Mutations in a helical minibinder against acidic nucleoplasmic DNA-binding protein 1

This site on acidic nucleoplasmic DNA-binding protein 1 posed a mixed chemical problem. Its strands displayed aromatic and aliphatic side chains, while the loops around them offered charges and exposed backbone. A binder had to cover the greasy surface without leaving polar groups buried and unpaired.

Target sequence: MPCERKPMRYGHSEGHTEVCFDDSGKFFVTCGNDGDVRIWEGLDDDDPKFITVGEKVYSLALKNGKLVTASSNNTVQMHTFPDGDPDGILTRFTTNATHVTFNSSGSRVAAGSRYEIQEKCSDLASQQS

Starting binder, 63 residues: MLSREELREMARGEFRETILSLMREYQQDLRQAKSEQEREQLRQRASEEVRAQFRFYNYLMNQ

The two are predicted to dock like this:
């Protein structure tokens, strides 16, 4: 049975938490309480690329071809952008990961939870500490 | 009289056009920006505007 929810592909089923444009303005990314992240190239595409994080995504950041998410599964995950391929887990907190941001150059990510703030290199191959 | 489905479809169309207009405006502003700081401020503003539209639209569609 066709459902109006499918035409609502613009929306996340349990609500939106964040939207972020890429540097070029050709893409934007949405995330929400349904545990999905969607990469939009305008609205000409009825099927955005999607990334399943699996639990609520509270925050996202985009810089230098990298997409970083903070989720109620306590992880900060990274994906390639705009391809959306998994690119590792930057860190795991003991509680919900709630905030992420890049520094101005995009070389480092600040991530936070209710009780803790961490800073990591955005290139996991160089992140050894 | 418009049905609930017709009202939702009209709202969807208006949402789409608003988002496309915001994207076009942001892309135009990027062409005129002269520093990386200005580009980042424009990106943050555009992201906030689109986020507000998505949150409002999602609220309407889940009622």
């Amino acid at each position: 049975m066709p459902c109006e929810r499918k035409p609502m592909r613009y929306g996340h089923s349990e609500g939106h938490t964040e939207v972020c444009f890429d540097d070029s303005g050709k893409f934007f990314v949405t995330c929400g309480n349904d545990g999905d992240v969607r990469i939009w190239e305008g609205l000409d595409d009825d099927d955005p690329k999607f990334i399943t994080v699996g639990e609520k995504v509270y925050s996202l950041a985009l810089k230098n071809g990298k997409l970083v998410t903070a989720s109620s599964n306590n992880t900060v995950q990274m994906h390639t952008f705009p391809d959306g391929d998994p690119d590792g887990i930057l860190t795991r907190f003991t509680t919900n990961a709630t905030h992420v941001t890049f520094n101005s150059s995009g070389s480092r990510v600040a991530a936070g939870s209710r009780y803790e703030i961490q800073e990591k290199c955005s290139d996991l191959a160089s992140q050894q500490s | 009289m418009l049905s609930r489905e017709e009202l939702r479809e009209m709202a969807r169309g208006e949402f789409r056009e608003t988002i496309l207009s915001l994207m076009r405006e942001y892309q135009q502003d990027l062409r005129q920006a002269k520093s990386e700081q200005e580009r980042e401020q424009l990106r943050q503003r555009a992201s906030e505007e689109v986020r507000a539209q998505f949150r409002f639209y999602n609220y309407l569609m889940n009622q």

The binder set two helices against the site. Each variant was made from the best design so far, called the template, and compared with it. All structures and effects on binding came from computational prediction, and none was measured.

With Q to E at position 28, the binder was predicted to hold the target about as firmly. Neither side chain at this first-helix position made lasting contact with the target, which probably explained why the added charge mattered little. The template kept Q28.

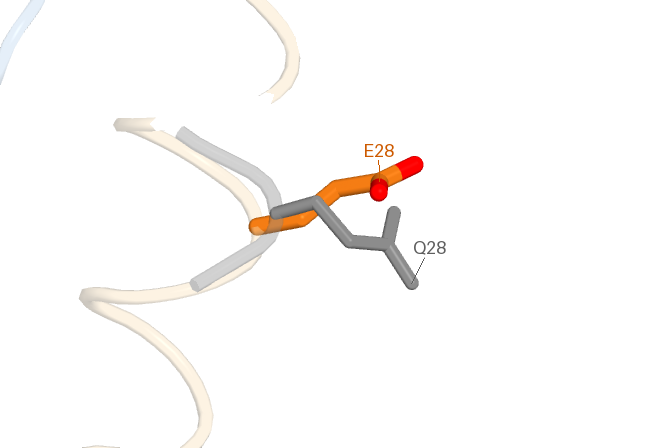
Q to E at position 28, with no target residue near enough to draw; close-ups show the old side chain in gray, the new in orange and target residues in blue. Dashes in these pictures mark polar contacts in a single prediction; some don't hold up in repeat predictions, and the text doesn't count them.

Predicted binding under L to I at position 30 was severely impaired. The leucine, on the first helix, had rested against target S24, and with isoleucine the binder could not be placed reliably. Branching next to the backbone may have suited the helix or this loop contact poorly. Leucine stayed.

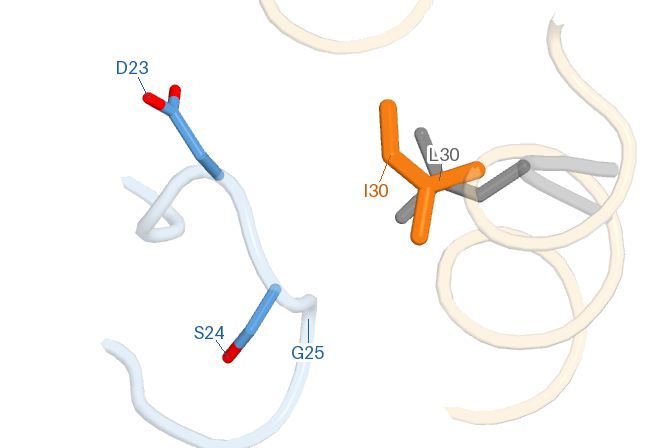
L to I at position 30, beside target D23, S24 and G25.

In the variant with R to D at position 12, the modelled interaction was strengthened. The first-helix arginine had only grazed target Y10, whereas aspartate settled against it. On the second helix, binder Y57 gained contact with target G11, and binder N58 hydrogen-bonded to the backbone of target H12. A shorter, negative side chain plausibly sat better near target R9. This variant became the template.

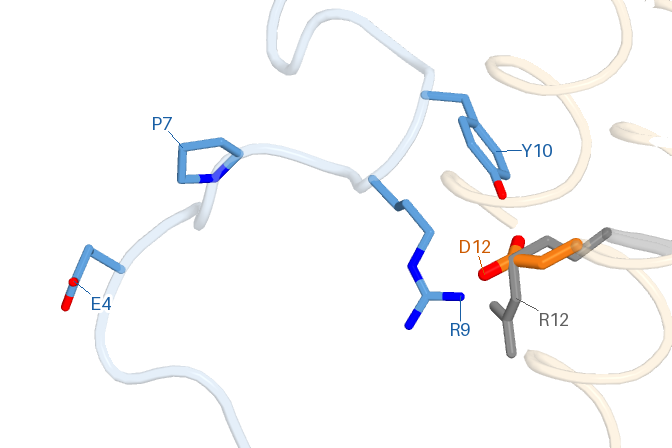
R to D at position 12, with target E4, P7, R9 and Y10.

With A to N at position 46, the binder was expected to hold the target less firmly. Both residues met target F21 from the second helix, but a larger, polar amide was probably a poorer neighbour for that ring. Binder M23 also lost contact with target G42, and binder N58 with target G11. Alanine was retained.

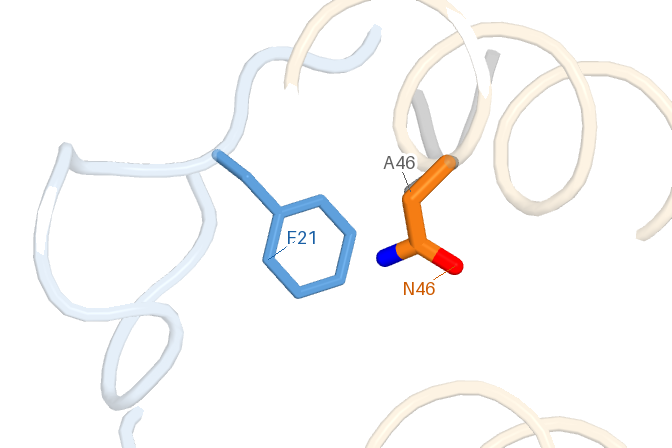
A to N at position 46, against target F21.

Computed binding under M to Y at position 61 was essentially preserved. Either side chain lay against target M8 from the end of the second helix, so the ring seemed to add nothing useful. The template was unchanged.

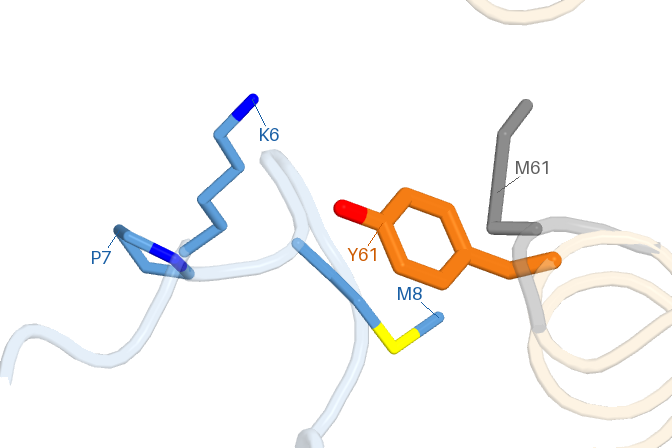
M to Y at position 61, near target K6, P7 and M8.

In the variant with R to H at position 16, the predicted interaction was greatly weakened. Despite lying near the like charge of target R9, this first-helix arginine had hydrogen-bonded to target Y10, leaned on L43 and formed a salt bridge with D46. Histidine touched target L43 and bonded to its backbone, but apparently lacked the reach and charge for the rest. Arginine stayed.

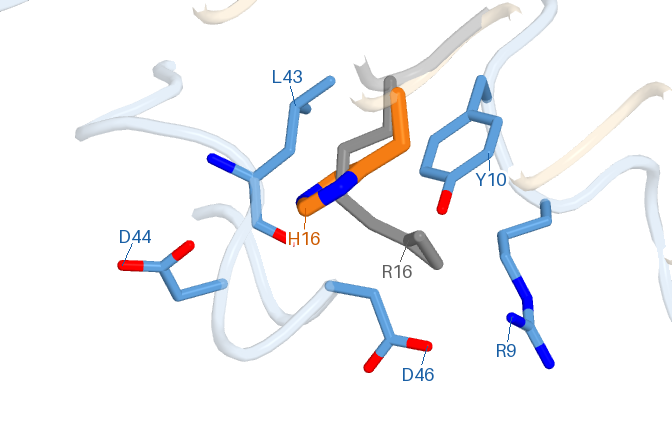
R to H at position 16, among target R9, Y10, L43, D44 and D46.

With R to K at position 43, the binder held the target more firmly in the model. Lysine kept this second-helix position's salt bridge to target D23 and its contact with F21. It also touched target D22 and exchanged a hydrogen bond to the F21 backbone for one to the L62 backbone. The slimmer tip may have fitted better, even with target K63 close by. The mutation was carried forward.

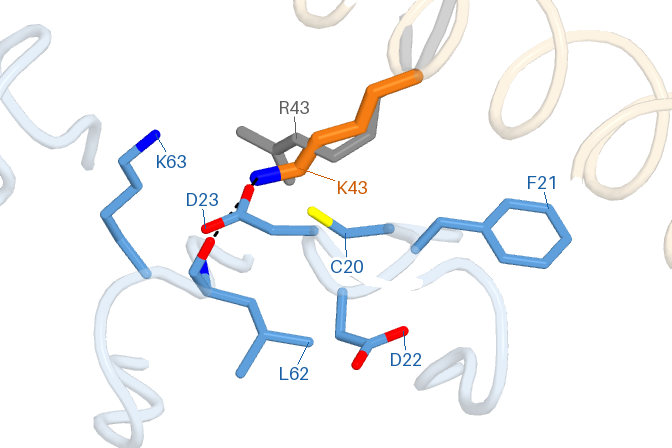
R to K at position 43, with target F21, D22, D23, L62 and K63.

Predicted binding under S to F at position 47 together with Y to V at position 57 was badly impaired. On the second helix, serine had hydrogen-bonded to the backbone of target F21, while phenylalanine lay against target E18 and V19. Valine lost the tyrosine's contacts with target M8, Y10 and G11. The binder shifted, and its first helix lost contacts with target L43 and F21. Either mutation could have been responsible, and neither was kept.

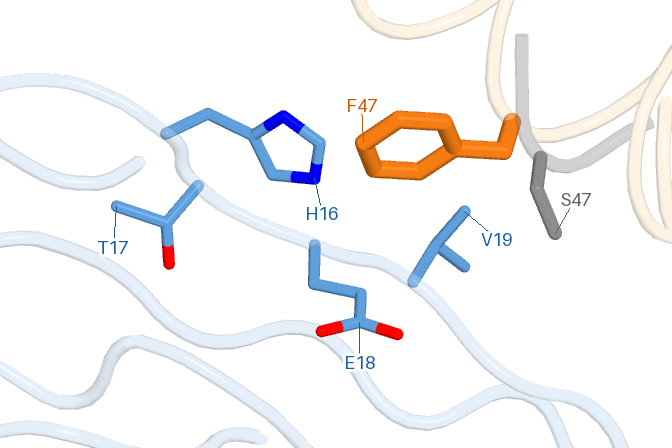
S to F at position 47, with the old binder laid onto the new pose, near target H16, T17, E18 and V19.

In the variant with R to G at position 16, the computed interaction was sharply weakened. Glycine merely brushed target Y10 and L43, where arginine had supplied a hydrogen bond and close contact, and binder D12 came away from Y10 as well. Glycine's flexibility may also have loosened the helix. The template was left alone.

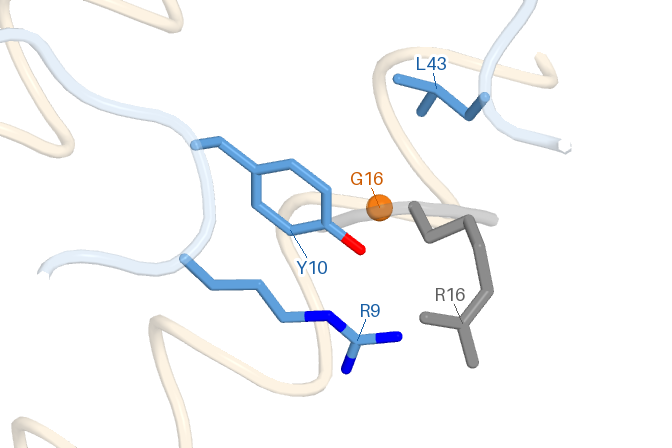
R to G at position 16, with target R9, Y10 and L43.

With Q to M at position 27, the binder was predicted to hold the target far less firmly. The first-helix glutamine had lain against target G25 and hydrogen-bonded to its backbone. Methionine could not donate such a bond, a possible reason why no dependable binding arrangement emerged. Glutamine was retained.

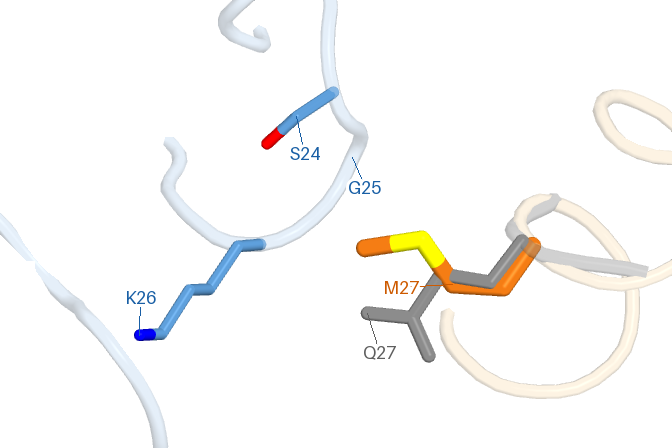
Q to M at position 27, with the variant laid onto the earlier design's pose, beside target S24, G25 and K26.

Modelled binding under E to P at position 36 and R to I at position 55 was roughly preserved. Both lay on the second helix, and position 36 stayed clear of the target. Isoleucine gave up arginine's salt bridge to target E18 and hydrogen bond to the T17 backbone, but binder R51 picked up a bond to that backbone, perhaps compensating. The pair was not adopted.

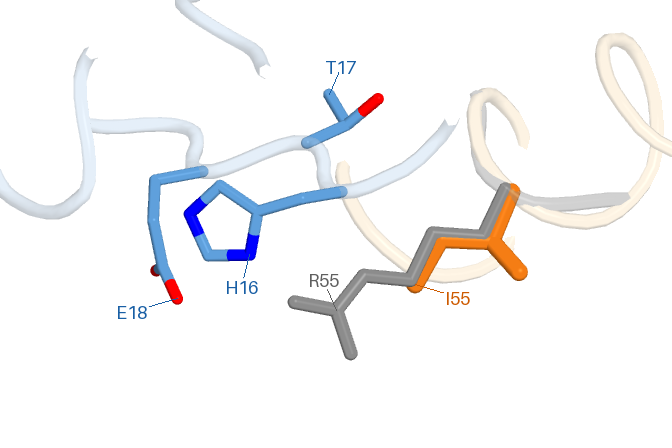
R to I at position 55, near target H16, T17 and E18.

In the variant with R to V at position 16, the expected interaction was much weakened. No convincing complex was found. Like histidine and glycine, valine was presumably too short to span target Y10 and L43, and it offered no side-chain hydrogen bond. Arginine again stayed.

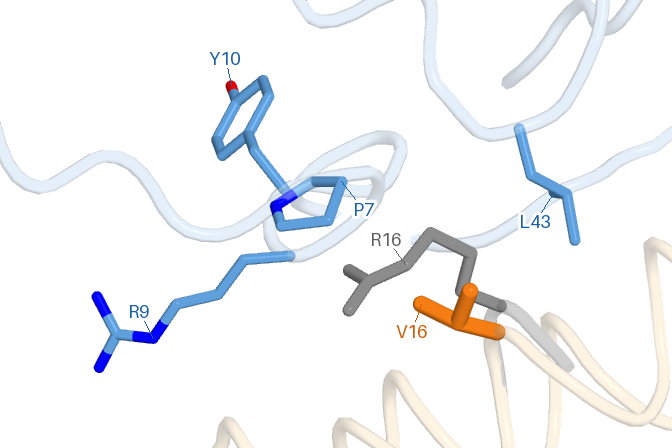
R to V at position 16, with target P7, R9, Y10 and L43.

With Y to F at position 57, the binder's predicted hold on the target was less firm. The ring still met target M8 but no longer Y10 or G11, and binder N58 lost its hydrogen bond to the backbone of target H12. The missing hydroxyl may have helped seat the ring along this loop. Tyrosine was kept.

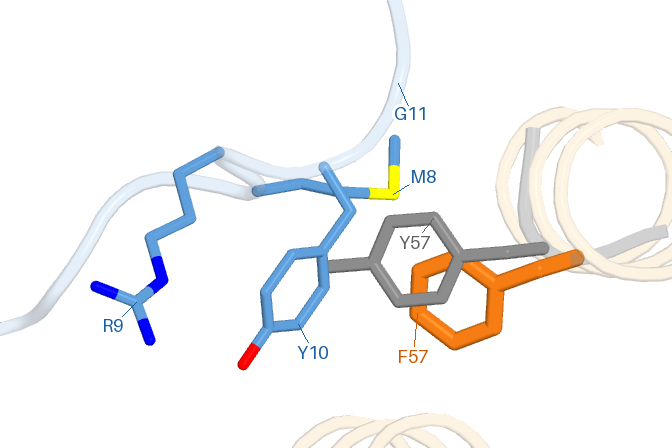
Y to F at position 57, along target M8, R9, Y10 and G11.

Computed binding under L to E at position 30 was heavily impaired. Glutamate left target S24 and only skimmed D23, while binder K43 lost its bond to the backbone of target L62. Repulsion from the acidic loop was plausible, but isoleucine had also fared badly, suggesting that leucine's shape mattered too. The template did not change.

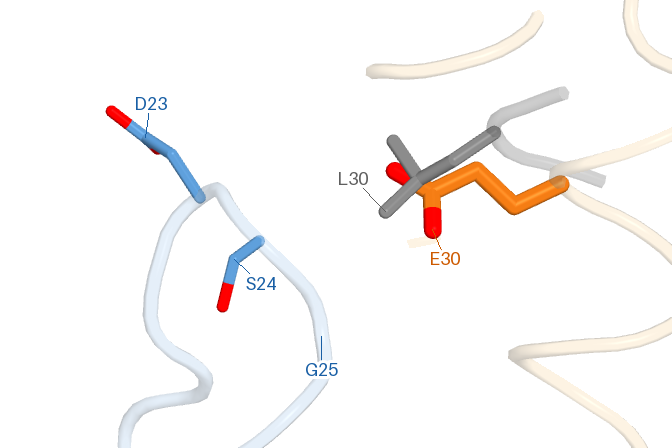
L to E at position 30, facing target D23, S24 and G25.

In the variant with F to W at position 15 and Y to E at position 57, the modelled interaction was greatly weakened. On the first helix, phenylalanine had touched only target Y10, while tryptophan also reached G11, H16, F28 and W40. Glutamate had no lasting target contact, and binder V50 and F54 lost target F28 and W40 respectively. Crowding by tryptophan, loss of the tyrosine, or both could have been at fault. Both mutations were dropped.

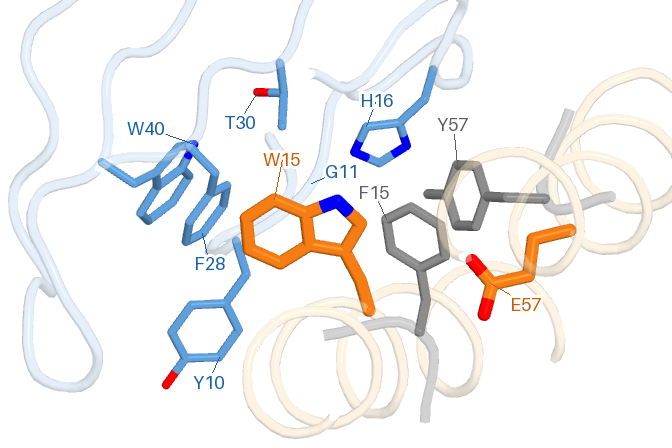
F to W at position 15 and Y to E at position 57, with the old binder laid onto the new pose, near target Y10, G11, H16, F28 and W40.

With I to M at position 19, the binder was expected to hold the target much less firmly. Methionine kept this first-helix position's contacts with target F28 and L43 and extended to F21. However, binder D12, V50 and F54 parted from target Y10, F28 and W40 respectively, as though the longer chain had displaced its neighbours. Isoleucine remained in the template.

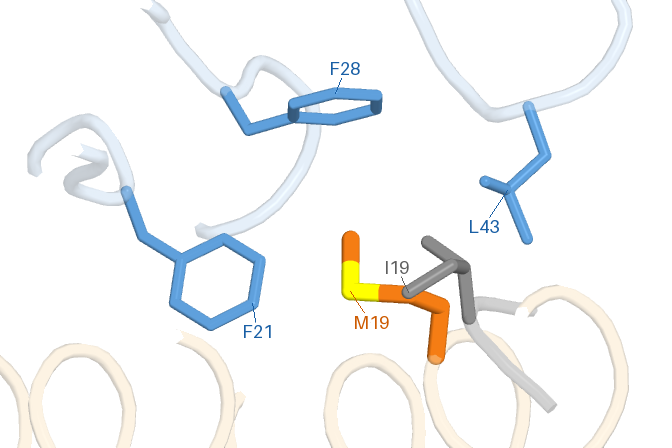
I to M at position 19, among target F21, F28 and L43.

Predicted binding under F to M at position 54 was more or less preserved. From the second helix, phenylalanine had touched target Y10, T17, F28, T30 and W40, while methionine met only H16 and T30. Binder Y57 gained a bond to the backbone of target Y10, but the contacts did not really explain this tolerance. Phenylalanine stayed.

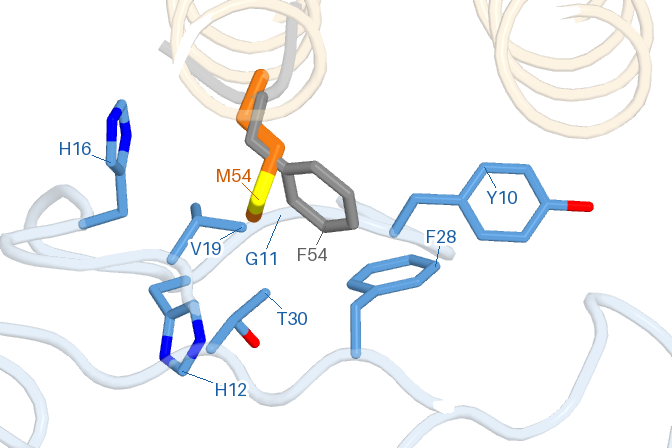
F to M at position 54, with target Y10, H16, F28 and T30.

In the variant with N to H at position 58, the computed interaction was largely preserved. Asparagine had hydrogen-bonded to target T17 and the H12 backbone. Histidine bonded to the target backbone at S13 and G15 and touched M8 and E14, apparently an even trade. It was not carried forward.

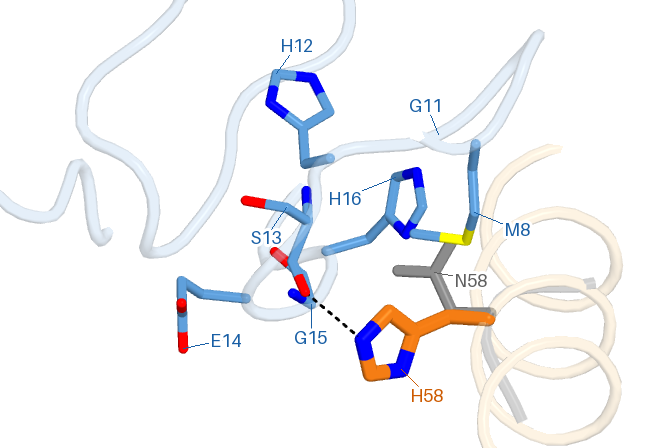
N to H at position 58, beside target M8, H12, S13, E14 and G15.

With I to V at position 19 and M to K at position 23, the binder was predicted to hold the target more firmly. The smaller valine kept contact with target F28 and L43. One helical turn along, methionine had touched target F21 and F28. Lysine kept F21, lay along target K26 and hydrogen-bonded to the backbones of K26 and E41. Its hydrocarbon stem and polar tip may have suited this border between strand and loop, though neither mutation was tested alone. Both were kept.

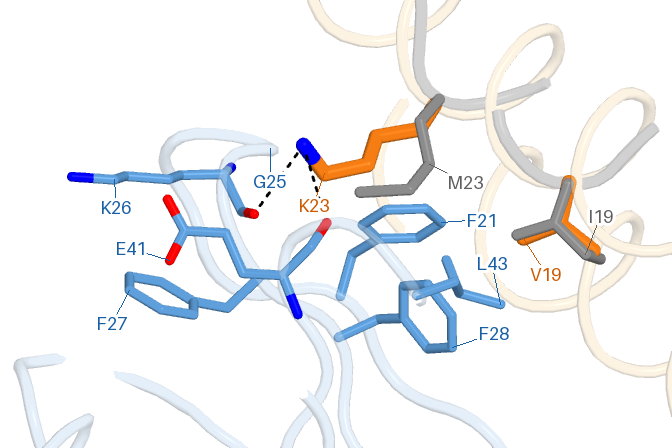
I to V at position 19 and M to K at position 23, with target F21, K26, F28, E41 and L43.

That variant was the best overall, with far better predicted binding than the start and a confidently modelled interface. It carried D12, V19, K23 and K43 as its new residues.

Final binder: MLSREELREMADGEFRETVLSLKREYQQDLRQAKSEQEREQLKQRASEEVRAQFRFYNYLMNQ

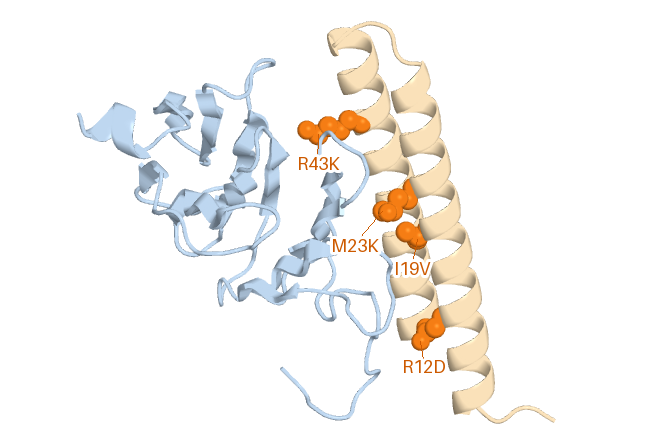
The final complex, with the target in pale blue, the binder in pale orange and side chains that differ from the start as orange spheres.

Taken together, the predictions favored compact nonpolar side chains over target F21, F28 and L43: alanine at binder position 46 and isoleucine or valine at 19, alongside the untested V50. Around that patch they favored long side chains with polar tips, namely arginine at 16, glutamine at 27, lysine at 43 and, in company with V19, lysine at 23. The target loop from M8 to G11 was best served by aspartate at binder position 12 and tyrosine at 57, and target S24 by leucine at 30. Binder positions 28, 36, 54, 55, 58 and 61 tolerated the mutations tried.

The predictions argued against shortening binder R16, replacing L30 with isoleucine or glutamate, and removing the polar groups of Q27 or Y57. They also disfavored asparagine at 46 and methionine at 19, and a larger side chain that reached more target residues was no guarantee of a better design.